Client: This site on the single-stranded DNA-binding protein of Negativicoccus succinicivorans mixes strand backbone, greasy side chains and charges. How does a minibinder cover the greasy parts without leaving polar groups unpaired?

The target sequence: MNEVTLVGAIDGEIKAFQGERSTKASFRLVTSRTFNGKEFSDRHNIVLWGDKAQAAADHLTAGDVVMVKGRIGTRKYTKKDGTDAYITEITAYGIYKEVVGTNTNRDEVKVKASGLLKVNDEDIPF

The starting binder: QRYFIPLGGNDEEVVYAAIQILMYRAERDESYRDYLIRFLEEVAKNYPNPDVREDARQYLEEVR

Predicted complex (target, then binder):
């Protein structure tokens, strides 16, 4: 079993790369926790491929709050000085975000729950 | 209107993603707290899946 669920805010720029075989997107996600009245933050490297990467590039921006579901992995790479380094990445297979419609000017969050509320029937930003 | 939509992933998890995102926001912005509570109350009362209803009740106990 290799499964990660994170909720946090996007930190910095979403980087997108259009390759010959697939689109890649990457960004940092900041999660926070409070322990003994002190706040601690962790930064996570998120990677998406294909249609998800295109969707992220088109619809995500810094400061967006998302839930990410994915797989964690660590890979080795060689730095410019010839030494090895390791990077831990989360390859996302699911990202969920709040989408703000144009029919309300309130800061309220309205959430579609299957079968509970009648909201706009357009449920997917893509 | 505001929605929680998958950008790729399991549509069945959208309600749990909404709860988690609203909880994250409410911890940082008190204006979301009332909305979170109302959302959880609606889910606990009316969501078709009874396991989801029970989970929403448990979240309500935690945030009240």
């Amino acid at each position: 079993m290799n499964e990660v669920t994170l909720v946090g805010a996007i930190d910095g720029e979403i980087k997108a790369f259009q390759g010959e075989r697939s689109t890649k997107a990457s960004f940092r996600l900041v999660t926070s926790r409070t322990f003994n009245g002190k706040e601690f933050s962790d930064r996570h490297n998120i990677v998406l491929w294909g249609d998800k990467a295109q969707a992220a590039a088109d619809h995500l921006t810094a400061g967006d709050v998302v839930m990410v579901k994915g797989r964690i992995g660590t890979r080795k790479y060689t730095k410019k000085d010839g030494t090895d380094a390791y990077i831990t990445e989360i390859t996302a297979y699911g990202i969920y975000k709040e989408v703000v419609g144009t029919n309300t000017n309130r800061d309220e969050v309205k959430v579609k729950a299957s079968g509970l509320l009648k909201v706009n029937d357009e449920d997917i930003p893509f | 209107q505001r929605y929680f939509i998958p950008l790729g992933g399991n549509d069945e998890e959208v309600v749990y993603a909404a709860i988690q995102i609203l909880m994250y926001r409410a911890e940082r912005d008190e204006s979301y707290r009332d909305y979170l509570i109302r959302f959880l109350e609606e889910v606990a009362k009316n969501y078709p899946n009874p396991d989801v209803r029970e989970d929403a009740r448990q979240y309500l106990e935690e945030v009240r």

Consultant: The starting design pairs its strand with a target strand and lays its first helix alongside. Every structure and binding verdict here comes from computation, and none is measured. Substitutions always refer to the binder, and the partners they touch belong to the target.

Client: Take V14K+Y35A. V14 rests against target Y96, and Y35 hydrogen-bonds to the V109 backbone.

Consultant: This candidate comes out behind in the prediction, with no dependable placement. A charge beside Y96 or the missing hydrogen bond could be responsible.

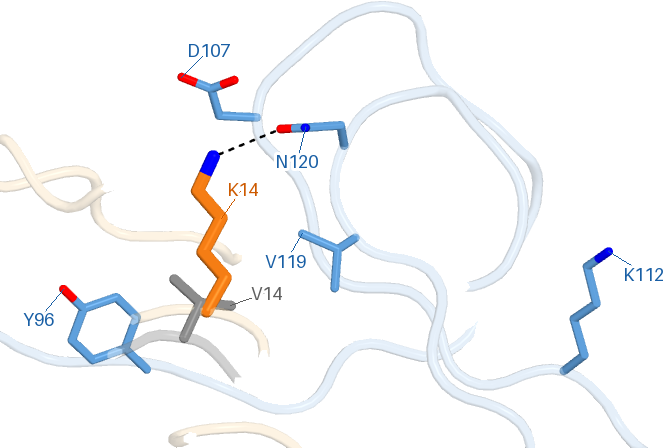
V14K near target Y96, with the old side chain gray, the new one orange and target residues blue. The close-ups each come from a single predicted structure, whose polar contacts are dashed; the text goes by what most predictions agree on, which may be fewer bonds.

Client: And I5L+E13D+E54R? Strand residue I5 touches V99 and D123, helix residue E13 salt-bridges K69, and E54 has no steady partner.

Consultant: It is predicted to bind more tightly and becomes the parent sequence. L5 keeps V99 and its backbone bond to K97, while D13 keeps the bridge. The contacts don't explain the gain.

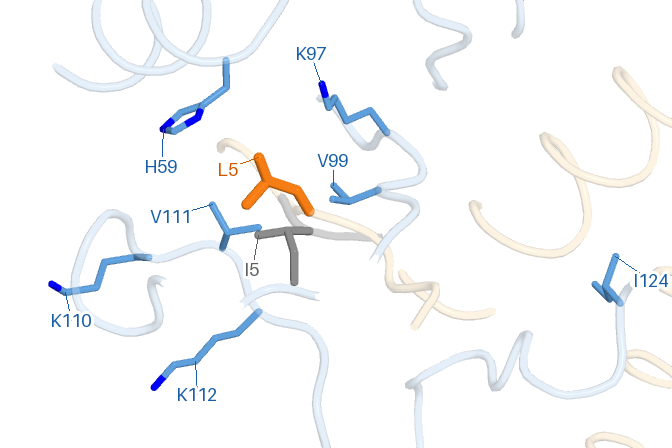
I5L near target K97 and V99.

Client: What about L5Q+A17S? L5 meets V99, and A17, on the first helix, meets M67 and Y96.

Consultant: Expect a weaker binder. Those contacts persist, so one possible cost is serine's hydroxyl against a nonpolar patch.

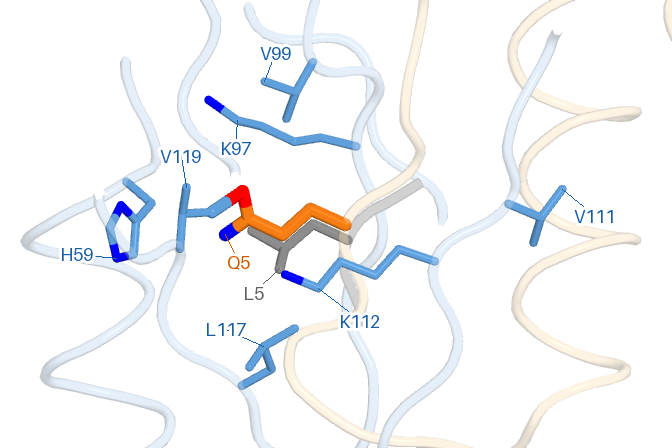
L5Q near target K97 and V99.

Client: R2N+I21T+F39W? R2 salt-bridges E98, I21 covers V65 and V66, and F39, on the second helix, touches V119.

Consultant: By the model, it is far less likely to bind, and its position is uncertain. Threonine may cover the valines poorly, though nothing isolates it.

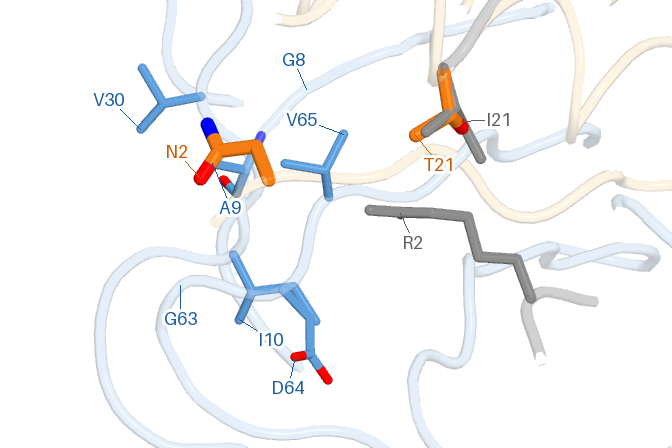
R2N+I21T laid onto the earlier pose, near target D64 and V65.

Client: P6N+K45R? P6 lies in the strand against Y96, while K45 makes no lasting contact.

Consultant: This comes out far ahead in the prediction and is the new parent sequence. N6 keeps Y96, pairs its backbone with S114 and G115, and makes another hydrogen bond to S114. R45 stays free. Replacing proline probably helps by supplying a backbone NH, letting the strand pair along both edges.

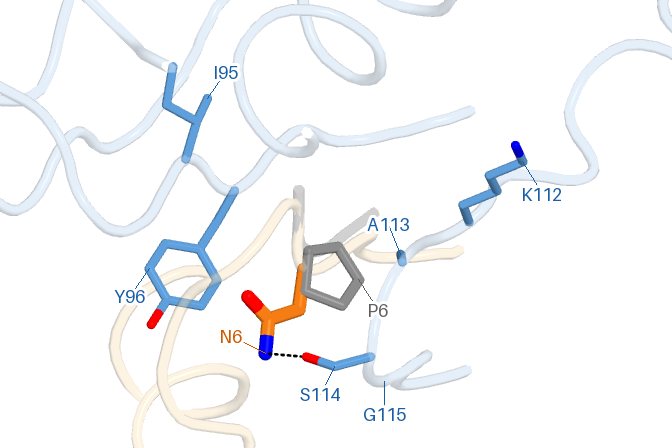
P6N near target Y96, S114 and G115.

Client: L5D+R38I? L5 now lies against K97, V99 and L116, and R38 has no regular partner.

Consultant: It is predicted to bind far more weakly. The binder shifts, D5 disengages, and backbone bonds to target L117 and V119 disappear. Aspartate's poor fit in strands is a plausible cause.

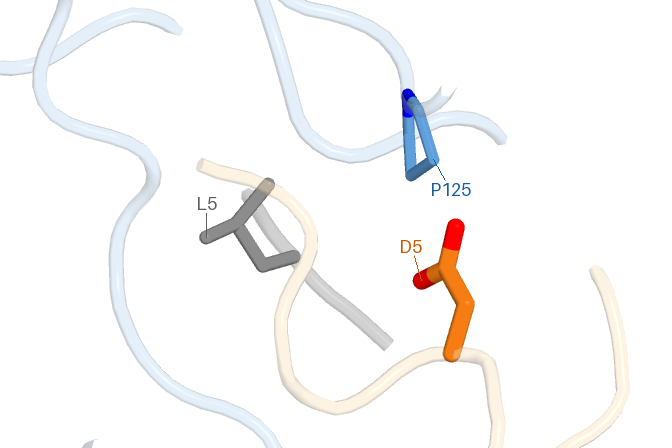
L5D near target P125, with the old binder laid onto the new pose.

Client: L7H+Y24F? L7 nestles among H59, L60, I95 and A113, and Y24 covers target V7, G8 and V65.

Consultant: The prediction puts it far behind. F24 keeps its partners, but the binder moves and H7 meets only A55, losing the backbone bond to I95. Polar histidine probably suits that hydrophobic patch poorly.

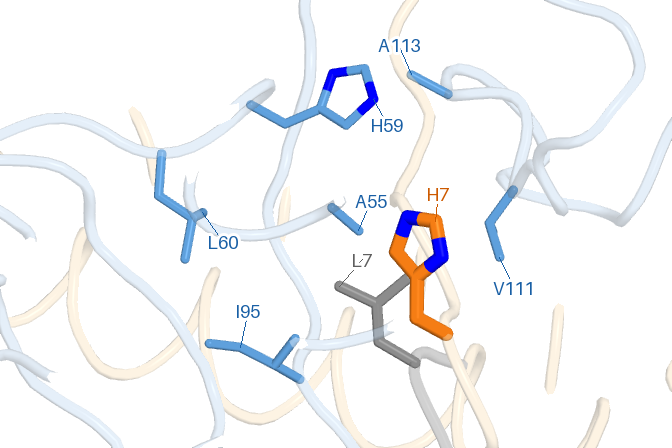
L7H near target A55, H59, L60 and I95.

Client: L7G+G8R+R25L? L7 fills that patch, binder G8 grazes Y93 and G94, and R25 touches V65 and salt-bridges E98.

Consultant: A much weaker binder is expected. In a shifted pose, G7 and R8 hold nothing steadily, and L25 keeps only V65. Losing both the leucine anchor and the bridge could explain it.

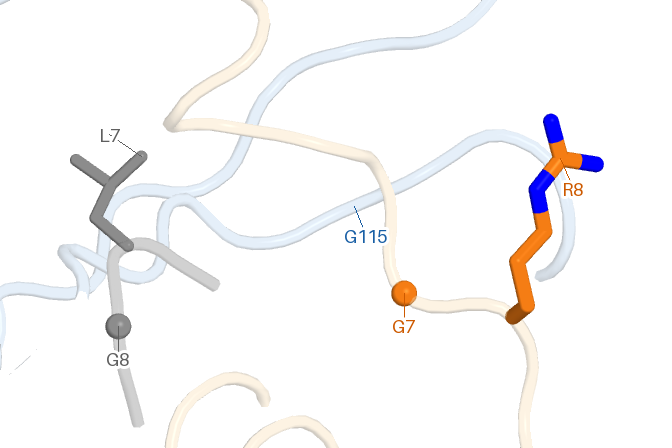
L7G+G8R near target G115, with the old binder laid onto the new pose.

Client: N10K+A17H? Loop residue N10 bonds to Y96 through its backbone, and A17 faces M67 and Y96.

Consultant: The model finds binding far less likely and cannot place the candidate reliably. Histidine may be too large for alanine's space.

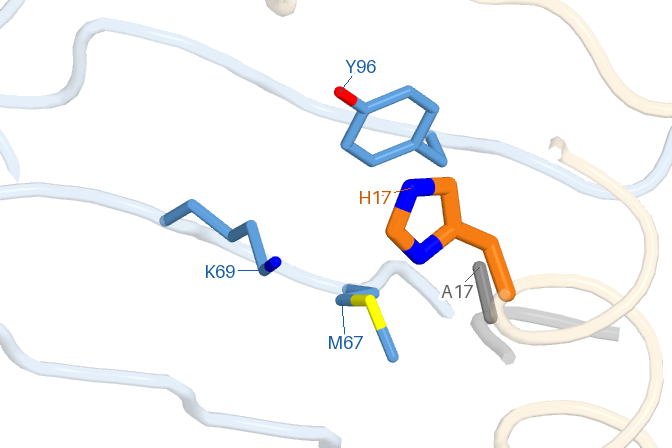
A17H near target M67, K69 and Y96.

Client: F4M+N6H+Y24F? F4 touches E98 and V119 and pairs with L117, N6 bonds to S114 and G115, and Y24 covers target V7.

Consultant: It is predicted to be neutral, so the parent sequence stays. M4 reaches Y96, K97, E98 and F126, H6 touches Y96 and L117, and F24 keeps its contacts. New packing may offset the lost hydrogen bonds.

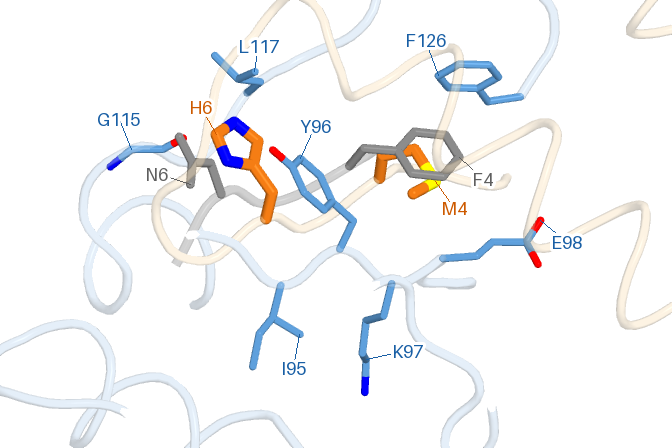
F4M+N6H near target Y96, E98, L117 and F126.

Client: L5F+N10V+R38D? L5 pairs with K97, N10 bonds to Y96, and R38 is unengaged.

Consultant: This falls far behind in the prediction. The binder docks differently, with F5 just brushing A113 and neither V10 nor D38 engaged. The ring may crowd the strand, or valine may distort the loop.

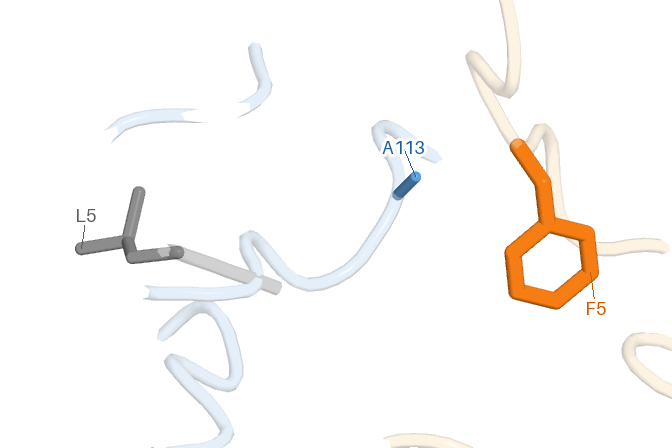
L5F near target A113, with the old binder laid onto the new pose.

Client: L5E+V14L+F39L? L5 touches K97, V99 and L116, V14 touches Y96 and L117, and F39 meets V119.

Consultant: Predicted binding is about level, and nothing carries forward. E5 keeps the K97 backbone bond and touches V99 and V109, L14 meets V111 and L117, and L39 loses contact. Position 5 apparently tolerates charge when strand pairing survives.

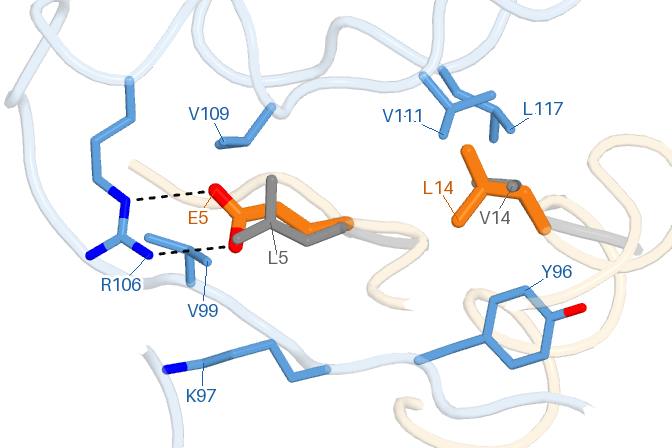
L5E+V14L near target V99, V109, V111 and L117.

Client: R2E+R25Q+Y32E? Both arginines salt-bridge E98, which Y32 only skims.

Consultant: It is predicted to bind more weakly. Both bridges go and the binder shifts, although E32 gains one to R106. Making the surface near E98 more negative probably costs more than that repays.

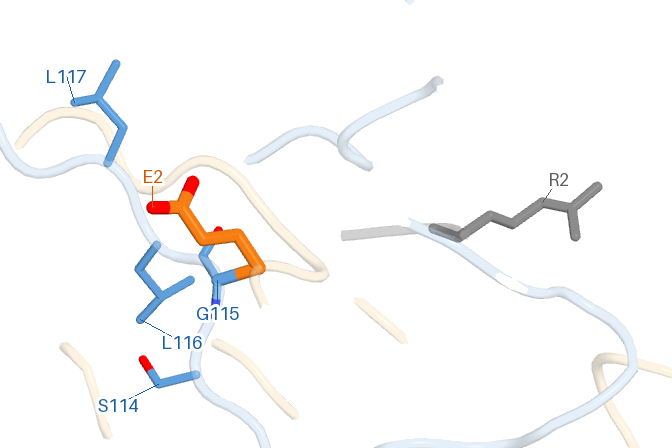
R2E near target L116 and L117, with the old binder laid onto the new pose.

Client: Q1S+A17L+R25Q? Q1 pairs with G101 and touches K118 and N120, A17 faces M67 and Y96, and R25 bridges E98.

Consultant: The combination is predicted to be strongly deleterious, and no trustworthy pose emerges. Crowding at position 17 and the missing arginine are both suspects.

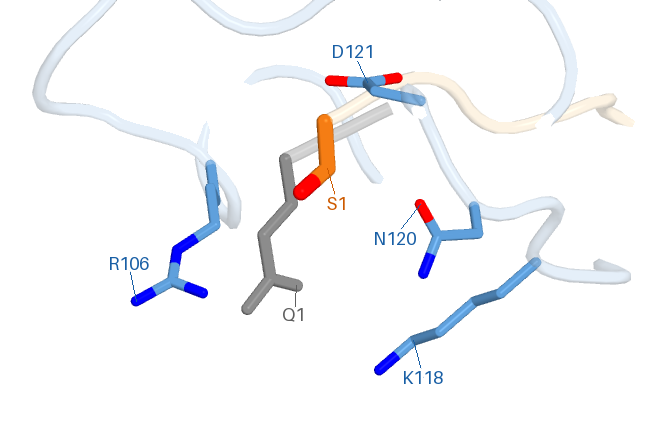
Q1S near target K118 and N120.

Client: G9Y+I21D+E42N? G9's backbone bonds to S114, I21 covers V65, V66 and K97, and E42 touches I124.

Consultant: Binding is much less likely by the model, which settles on no clear arrangement. Burying aspartate against valines should be costly, and the loop may also need glycine's flexibility.

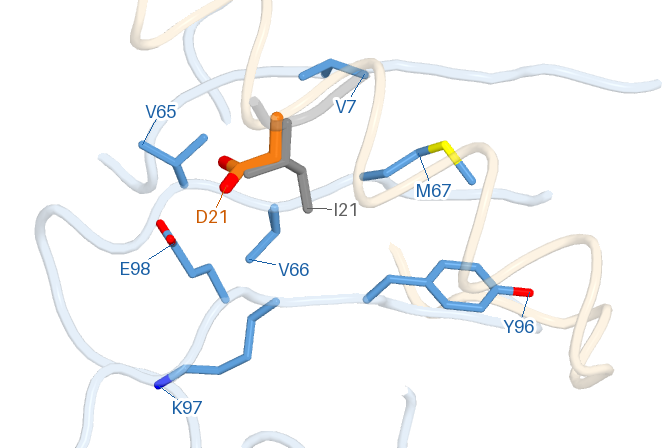
I21D laid onto the earlier pose, near target V65, V66 and M67.

Client: Q1I+R2I+N10V? Q1 pairs with G101, R2 bridges E98 and pairs with V119, and N10 bonds to Y96.

Consultant: It comes out behind in the prediction. I2 touches E98 and V100 and V10 keeps its bond, but I1 disengages as the binder shifts. Lost backbone pairing with G101, L117 and V119 is the likely cost.

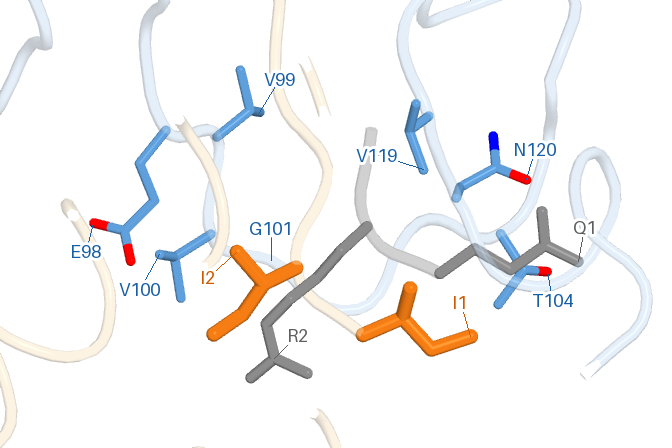
Q1I+R2I near target E98, V100 and G101.

Client: N6F+L7P+R25Q? N6 pairs with S114 and G115, L7 pairs with I95, and R25 bridges E98.

Consultant: It is expected to be a far weaker binder. All those bonds vanish in a shifted pose, though F6 still touches Y96 and Q25 touches V65. P7 only grazes G94 and I95, and its lack of a backbone NH probably disrupts pairing.

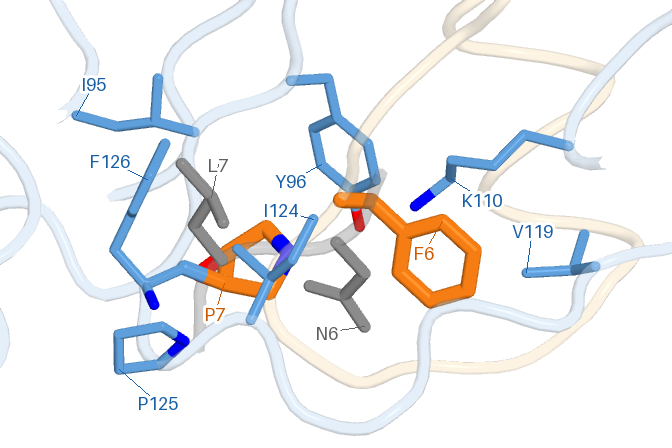
N6F+L7P near target I95 and Y96.

Client: R2L+V14L+Q58R? R2 bridges E98 and touches V100, V14 meets Y96 and L117, and Q58 has no steady partner.

Consultant: This is predicted to be beneficial and becomes the parent sequence. L2 gives up the bridge but keeps V100 and the V119 backbone bond. L14 lies against G115, L116 and L117, and R58 stays free. Better nonpolar packing is plausible, but neither leucine can be credited alone.

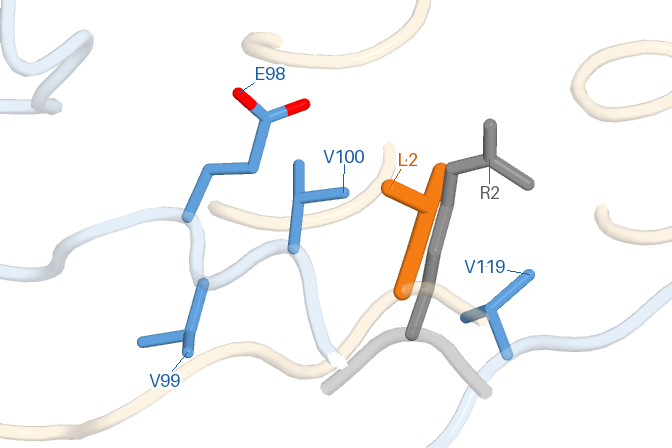
R2L near target E98, V100 and V119.

Client: L5M+L7K? L5 pairs with K97 and touches V99, V109 and L116, while L7 sits among H59, L60, I95 and K97.

Consultant: The prediction has it binding far more weakly. The binder shifts, M5 moves to L60, and K7 merely brushes K52 and Y93. Lysine's charge probably cannot settle in leucine's patch.

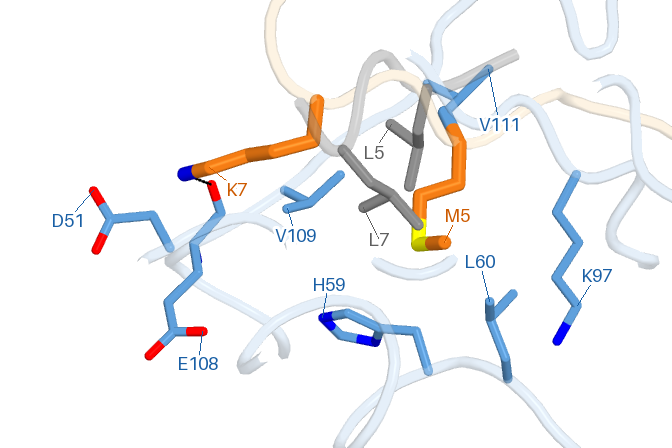
L5M+L7K near target H59, L60 and K97.

Client: Which design is best overall?

Consultant: The one carrying R2L+I5L+P6N+D13's parent substitution E13D, together with V14L+K45R+E54R+Q58R, which is predicted to bind far more tightly than the start: QLYFLNLGGNDEDLVYAAIQILMYRAERDESYRDYLIRFLEEVARNYPNPDVRRDARRYLEEVR

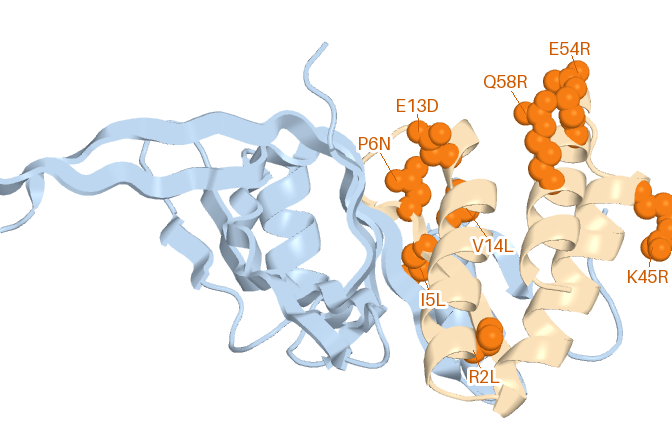
The final complex, with the target pale blue, the binder pale orange and side chains that differ from the start as orange spheres.

Client: What does this target want from a binder?

Consultant: The predictions favor a strand at binder positions 1 to 7 that pairs with target I95 to G101 on one edge and G115 to V119 on the other. They favor leucine at 7, since every candidate replacing it falls far behind, and asparagine over proline at 6, with histidine tolerated. Leucine suits 2 and 5, though neither position strictly requires it.

On the first helix, they favor an acid at 13 for target K69, leucine at 14 for L117, small alanine at 17 against M67 and Y96, hydrophobic isoleucine at 21 and an aromatic ring at 24 over V65, and arginine at 25 for E98. They argue against proline in the strand, aspartate at 5, polar residues at 7 or 21, and bulk at 17. Because every candidate combines substitutions, each of these preferences remains an inference.